User: The target is a phage tail assembly protein, possibly just one domain of it.

Target sequence: MSEKKQNKAMQVATSEAVDERVYTLSRPFSFEGKEYTELVLDFDSLSGGDLLSCESQLKTVTDANEFIPMKEISKPYLALVVARAAKVPVELIQNLPAKDFSKVTLRAQNFLLT

Starting antibody Fv, with heavy (HC) and light (LC) chains each numbered sequentially: VH: EVQLVESGGGLIQPGGSLRLSCAASGLTVRGNMLSWVRQAPGKGLEWVSVIIKGDRTYYADSVKGRFTISRDNSKNTLYLQMNSLRAEDTAVYYCARMNQPKDSWGQGTLVTVSS VL: DIQMTQSPSSLSASVGDRVTITCQASQDVEDGLNWYQQKPGKAPKLLIYDADDLKTGVPSRFSGSGSGTDFTFTISSLQPEDIATYYCQQFLGFPYTFGQGTRLEIK

A model of the two together, with the target as the first chain:
Amino acid sequence: MSEKKQNKAMQVATSEAVDERVYTLSRPFSFEGKEYTELVLDFDSLSGGDLLSCESQLKTVTDANEFIPMKEISKPYLALVVARAAKVPVELIQNLPAKDFSKVTLRAQNFLLT
Amino acid sequence: EVQLVESGGGLIQPGGSLRLSCAASGLTVRGNMLSWVRQAPGKGLEWVSVIIKGDRTYYADSVKGRFTISRDNSKNTLYLQMNSLRAEDTAVYYCARMNQPKDSWGQGTLVTVSS
Amino acid sequence: DIQMTQSPSSLSASVGDRVTITCQASQDVEDGLNWYQQKPGKAPKLLIYDADDLKTGVPSRFSGSGSGTDFTFTISSLQPEDIATYYCQQFLGFPYTFGQGTRLEIK
């Protein structure tokens, strides 16, 4: 955690062209035989159709009678949006360490509210 | 560089109405999530209302049905229409961008509701 | 609505002391918690966001920790300019809610 934050700050200080979409994981994470050290969260590339697809997927994985009054703060929905932005399976997002999951879904929330 | 400037506060009798304005510069009100937060004298902060993407709005229970948040994108100004004012609405009202890490606040405008 | 309860309501400490303020949410807010500083007569200022991320330009003596329902705000070495009221604020869902505040004084 501390070393990761120092490294992230140093990289930002040494490169003004560092991609702001990049989220550095708290530690290397393995999923389906591939190792991830970062996720590229390209929310700006998402279309309205992408978001509607995430809404449709949400209904298939939740109780059809469940009312979700504000999807912009719903963790299941936010995880689908993160997965689409990062071009990874939602299962990867769901299996992230809790801190990383929380951080990436908060970034999706910020995007959806502006 | 971002500035938010509230105006429209003053002394009003219970049951009266006021409209607060928040003039923005360095950001556009259309592209931002913007809130009103109030603070009664000597008391803590209370979130009042927000306007978000698509002009969707949310309110604290204490003001629902009486207050209306809105914005005029051509004037780059956020509004809070306050109706049916009560003594407990007496506070400094702040206009704020609370979209972390983005954090911008005005200096507040005082609303006093007193007979 | 999610209630935020801060402890203590007020405290006095000496310059150089380690100061700890806690915040408890009535339900799980994950990392959706901010810490604000408000000096007398001024608007609040964001110090810590997302539970433990330090806002750019905020001195490193300030830190946050916790997740879920229990959060801690720490000043590692209190300075005279840190006299203020501190608020936690959850943003996991509307309505956003603040703790009642903790007033910090220098002995």

Reply: All structures and binding changes here are a computer model's predictions, not experimental observations.

User: What happens with LC D to E at position 52, in CDR-L2?

Reply: LC D52 forms salt bridges with target K99 and K103. The design ranks lower than the start and is dropped. Glutamate keeps both bridges, but LC D50 loses its packing against target L106, so the longer side chain may nudge the loop out of place.

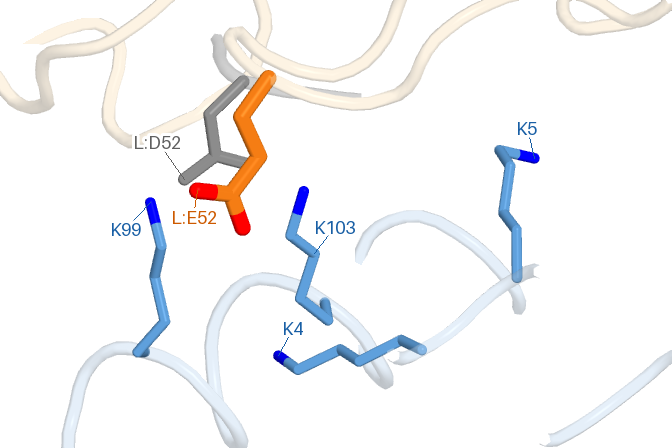
LC D to E at position 52 near target K99 and K103, with the old side chain gray, the new one orange and target residues blue. Dashes in these pictures mark polar contacts in a single prediction; the text counts only contacts that most of the models share.

User: How about LC D to G at position 50 with LC Y to L at position 96?

Reply: LC D50 packs against target K103 and L106 and has a backbone hydrogen bond with K103, while LC Y96 grazes target Q109 and L113. The pair comes out far behind in the prediction, with no reliable placement on the target. Shrinking both side chains may remove support, but neither swap can be singled out.

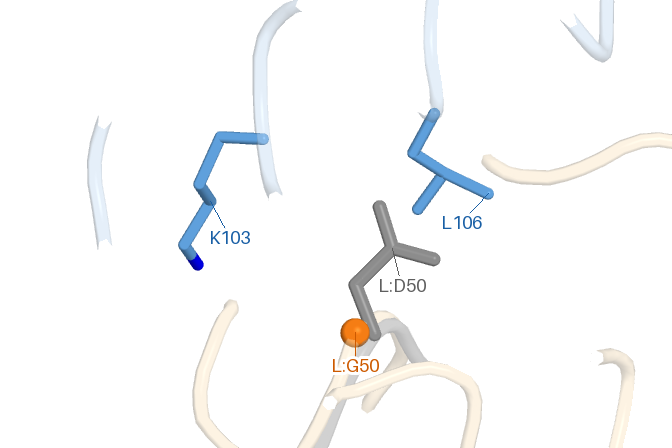
LC D to G at position 50, with target K103 and L106.

User: And HC R to G at position 56 plus LC L to N at position 92?

Reply: HC R56, in CDR-H2, pairs with target E72, and LC L92, in CDR-L3, brushes target I73, K75 and Q109. Predicted binding is sharply reduced. The modelled complex is too uncertain to read contacts from, so either swap or both could be responsible.

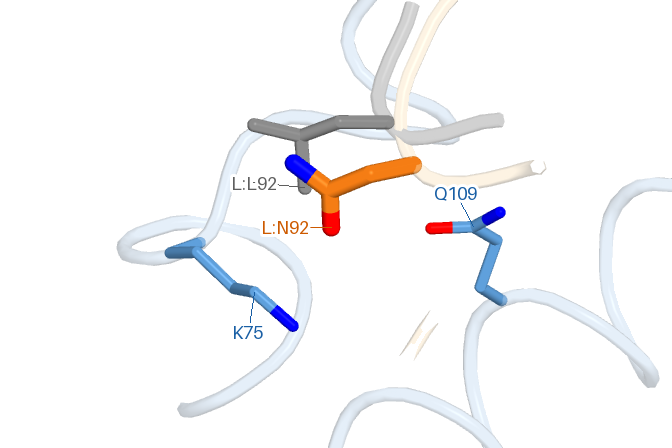
LC L to N at position 92, beside target K75 and Q109.

User: What about HC Y to A at position 58 and LC F to L at position 91?

Reply: HC Y58 rests on target M70. LC F91 lies against target L106 and has a backbone hydrogen bond with Q109. Predicted binding is essentially unchanged, so the start stays. The alanine makes no lasting contact, and the leucine keeps only the Q109 bond. LC G66 gains a backbone hydrogen bond with target K99, which may offset the lost packing.

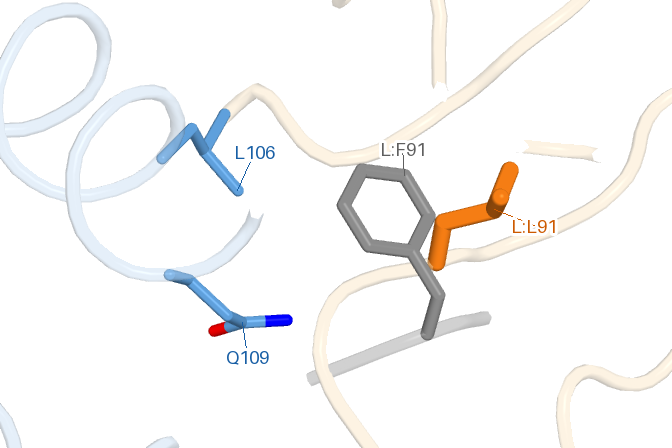
LC F to L at position 91, near target L106 and Q109.

User: Suppose the swap is LC F to Y at position 94.

Reply: LC F94, in CDR-L3, packs against target M70. This design ranks lower. Tyrosine leaves M70 and only skims target L113. Despite gains at LC D31 and G66, the hydrogen bonds from HC K53 to target L113 and HC N99 to target N110 disappear. The added hydroxyl probably suits this greasy patch poorly.

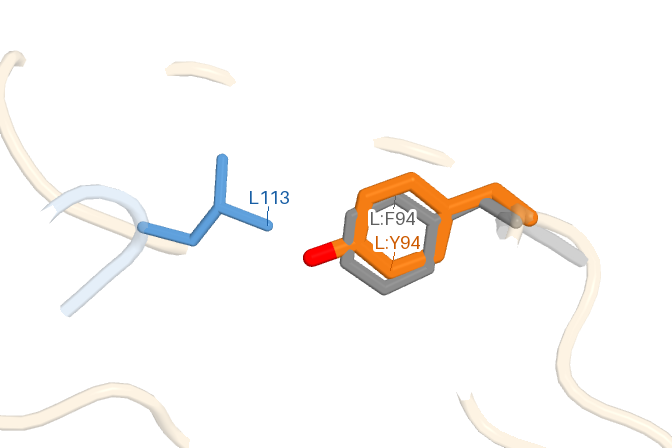
LC F to Y at position 94 near target L113, with the old binder overlaid on the new pose.

User: What does LC D to N at position 53 do?

Reply: LC D53 makes a salt bridge with target K103. The swap comes out behind in the prediction. Asparagine is similar in size but neutral, and it hardly reaches K103, so the lost charge pairing is the likely cost in this design.

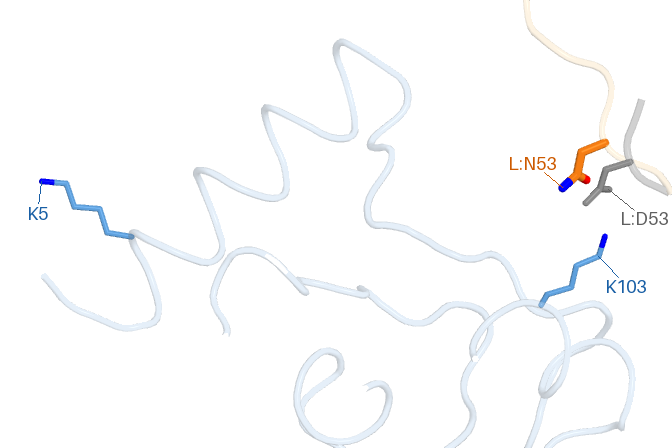
LC D to N at position 53, with target K5 and K103.

User: And HC Y to F at position 58?

Reply: HC Y58 is the CDR-H2 ring lying on target M70. Predicted binding is improved, making this the best design so far. Phenylalanine keeps that packing, and a less polar ring may suit methionine better. The LC G66 bond to target K99 appears too, but lower-ranked designs also have it, so it explains little.

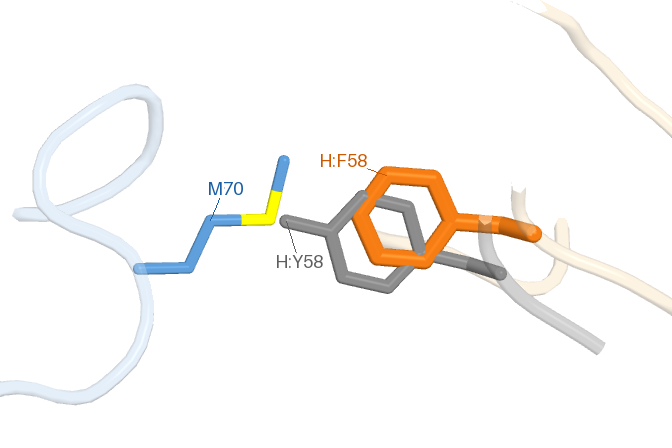
HC Y to F at position 58, next to target M70.

User: With HC F58 carried forward, what about HC K to T at position 53 and LC D to Y at position 52?

Reply: HC K53 bonds backbone to backbone with target L113 and packs against T114, while LC D52 bridges target K99 and K103. The design ranks far lower and has no dependable pose. Removing an acid beside two lysines is a plausible cause, though the HC swap may contribute.

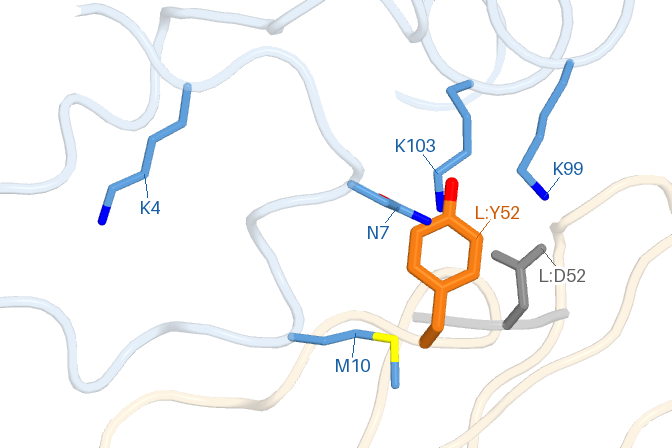
LC D to Y at position 52, with target residues including K99 and K103.

User: How do LC D to S at position 53 and LC L to M at position 92 fare?

Reply: LC D53 pairs with target K103, and LC L92 lightly touches target I73, K75 and Q109. Together they come out behind in the prediction. Serine only grazes K103, and methionine only grazes target L106. A salt bridge seems to be lost for little return, although the two effects cannot be separated.

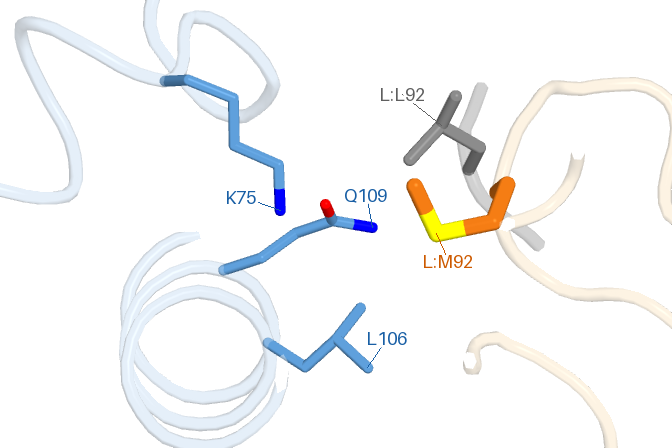
LC L to M at position 92, among target K75, L106 and Q109.

User: What about HC K to L at position 53 with LC G to M at position 93?

Reply: HC K53 holds target L113 through the backbone and leans on T114, while LC G93 just reaches target I73. Predicted binding is reduced. Leucine keeps the T114 packing without the L113 bond, and methionine finds no stable partner. The lost bond may matter, but so may replacing a flexible glycine.

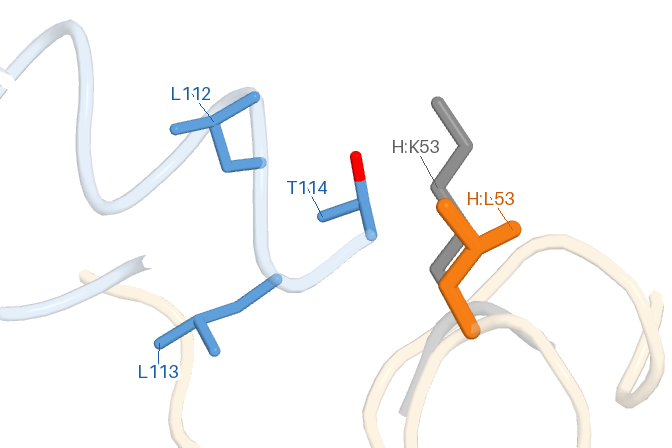
HC K to L at position 53, by target L112, L113 and T114.

User: What happens with LC D to Y at position 31?

Reply: LC D31, in CDR-L1, packs against target K99 and S102, with a salt bridge to the first and hydrogen bonds to the second. The design ranks higher and becomes the best so far. Tyrosine lies against target K99 and K103, LC E30 takes over hydrogen bonding to S102, and HC N99 now packs against target N110. Lysines have long hydrocarbon stems, and covering them with a ring plausibly outweighs the lost bridge.

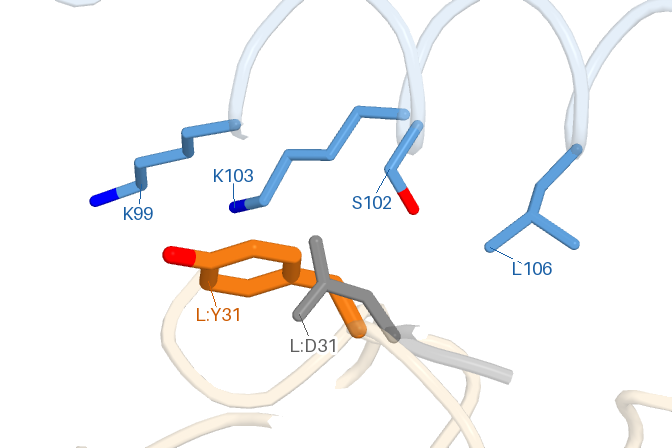
LC D to Y at position 31, with target K99, S102, K103 and L106.

User: Now that LC Y31 is in place, what about LC F to Y at position 94?

Reply: In this design LC F94 sits against target L113. The swap falls far behind in the prediction. Tyrosine packs against target M70 instead. The contacts do not explain so large a drop, but both tests suggest that a hydroxyl is unwelcome between these nonpolar residues.

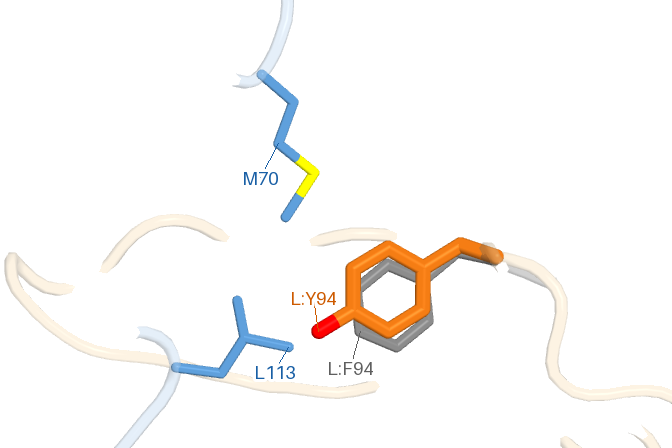
LC F to Y at position 94, with target M70 and L113.

User: And HC R to W at position 56 together with LC F to T at position 91?

Reply: Here HC R56 only skims target I68 and E72, and LC F91 packs against target L106. The design ranks about level, and neither swap is kept. Tryptophan makes no consistent contact, while threonine trades the L106 packing for a backbone hydrogen bond with target Q109. Neither original side chain looks essential here.

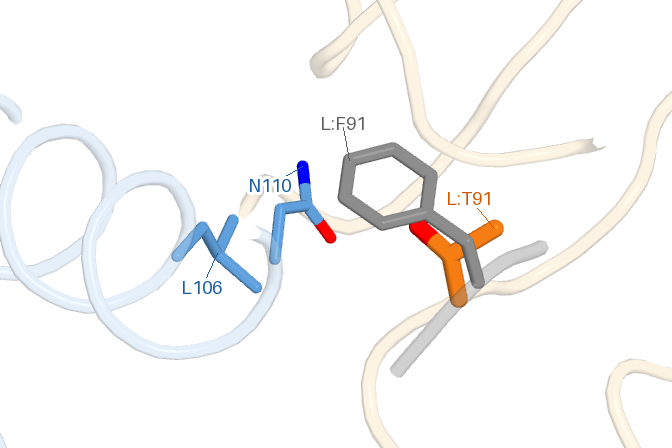
LC F to T at position 91, near target L106 and N110.

User: What does LC D to M at position 52 do?

Reply: LC D52 still bridges target K99 and K103. Predicted binding is greatly reduced. Methionine packs against both lysines but cannot balance their charge, and a regained hydrogen bond from HC N99 to target N110 does not compensate. Given the glutamate result, this position seems to need both negative charge and a short reach.

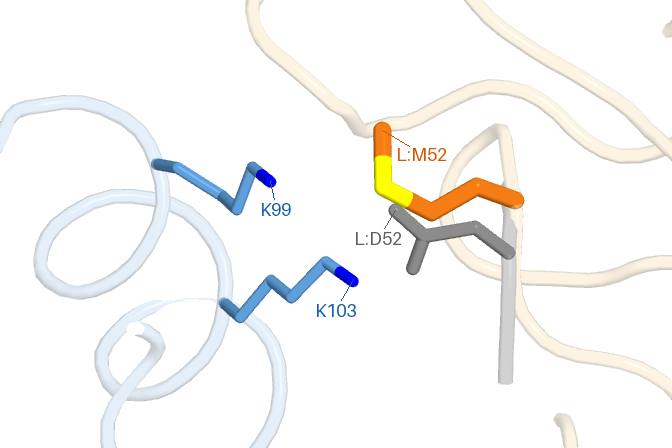
LC D to M at position 52, facing target K99 and K103.

User: How about HC V to F at position 29?

Reply: HC V29, in CDR-H1, has no persistent contact with the target. The design ranks lower. Phenylalanine does not reach the target either, and HC N99 even gains its bond to target N110, so the contacts do not account for the result.

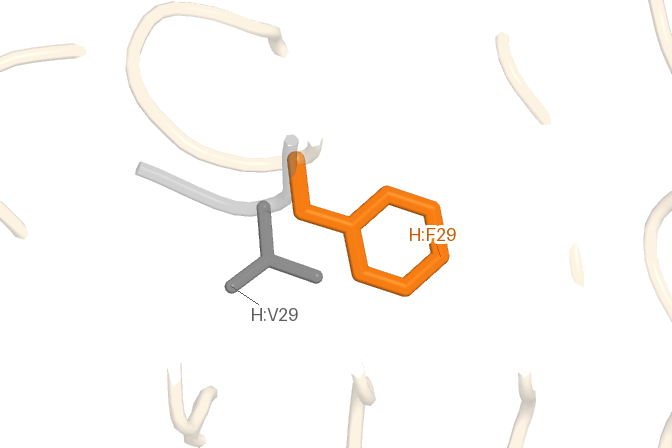
HC V to F at position 29, with no target residue close enough to draw.

User: What about LC Y to W at position 31 and LC G to A at position 32?

Reply: LC Y31 covers target K99 and K103, and LC G32 is just within reach of target L106. The pair comes out ahead in the prediction, giving a new best design so far. Tryptophan spreads across target A98, K99, S102 and K103, while alanine packs against L106. HC N99 gains a hydrogen bond to target N110 as HC Q100 loses one. Fuller coverage of the helix probably helps, though the credit cannot be divided.

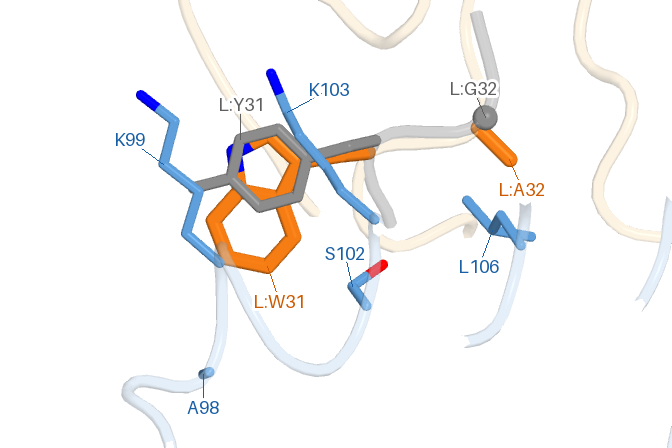
LC Y to W at position 31 and G to A at position 32, along target A98, K99, S102, K103 and L106.

User: Building on that, what about HC V to R at position 29 with LC F to H at position 91?

Reply: HC V29 has no steady partner, and LC F91 rests on target L106. Predicted binding is improved, and both swaps are carried forward. Arginine forms a salt bridge with target D44. Its neighbor HC R30 also pairs with D44 and packs against target T114, whose backbone gains a hydrogen bond from HC N32. Histidine keeps the L106 packing and adds a backbone bond with target Q109. Engaging CDR-H1 is an appealing explanation, but neither swap is tested alone.

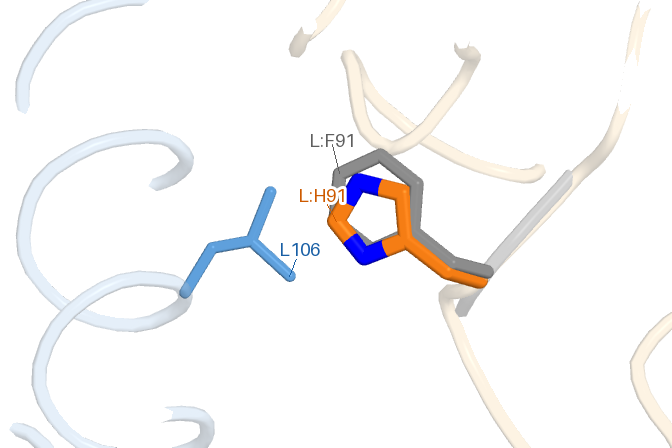
LC F to H at position 91, beside target L106.

User: And LC D to N at position 53 in this design?

Reply: LC D53 forms its salt bridge with target K103. Predicted binding is about the same, so aspartate stays. This time asparagine hydrogen-bonds to K103, which may be why the lost charge costs less than before.

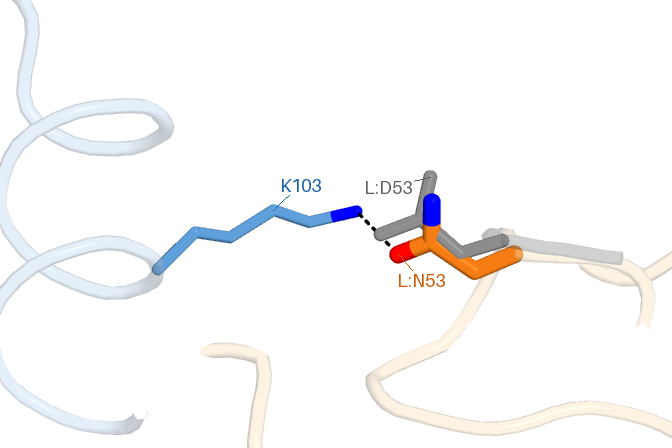
LC D to N at position 53, next to target K103.

User: Which design is best overall, and what does this target want?

Reply: The best has HC R29 and F58 with LC W31, A32 and H91. It ranks far above the start, with a confidently predicted interface.

Its sequence: VH: EVQLVESGGGLIQPGGSLRLSCAASGLTRRGNMLSWVRQAPGKGLEWVSVIIKGDRTFYADSVKGRFTISRDNSKNTLYLQMNSLRAEDTAVYYCARMNQPKDSWGQGTLVTVSS VL: DIQMTQSPSSLSASVGDRVTITCQASQDVEWALNWYQQKPGKAPKLLIYDADDLKTGVPSRFSGSGSGTDFTFTISSLQPEDIATYYCQQHLGFPYTFGQGTRLEIK

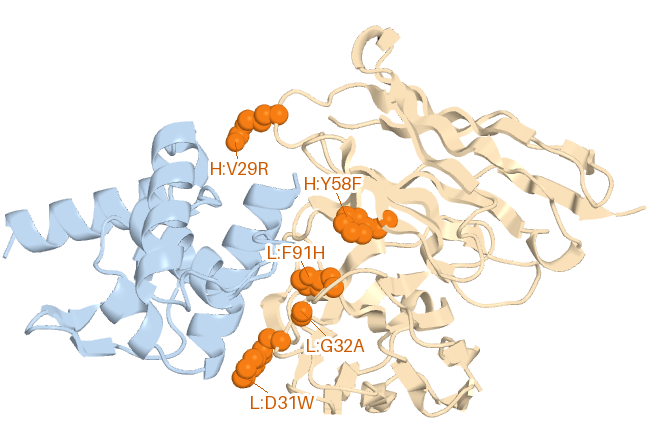
The final complex, with the target pale blue, the binder pale orange and side chains that differ from the start as orange spheres.

The predictions favor a mix of acids and rings along the target helix bearing K99, K103 and L106. They prefer a short acid at LC 52, a large aromatic at LC 31 and, alongside it, alanine at LC 32. LC D50 is worth keeping, though it is only changed in a pair, and LC 53 does best when it can bond to K103. LC 91 appears more tolerant.

Around target M70 and L113, they favor phenylalanine at HC 58 and LC 94, supported by HC M33 and I52. HC K53 and N99 hold target L113 and N110, and arginines at HC 29 and 30 complement target D44.

The predictions argue against lengthening or neutralizing LC D52, adding a hydroxyl at LC 94 and placing phenylalanine at HC 29. Both designs that turn a charged contact into glycine also fare poorly, though each carries a second swap.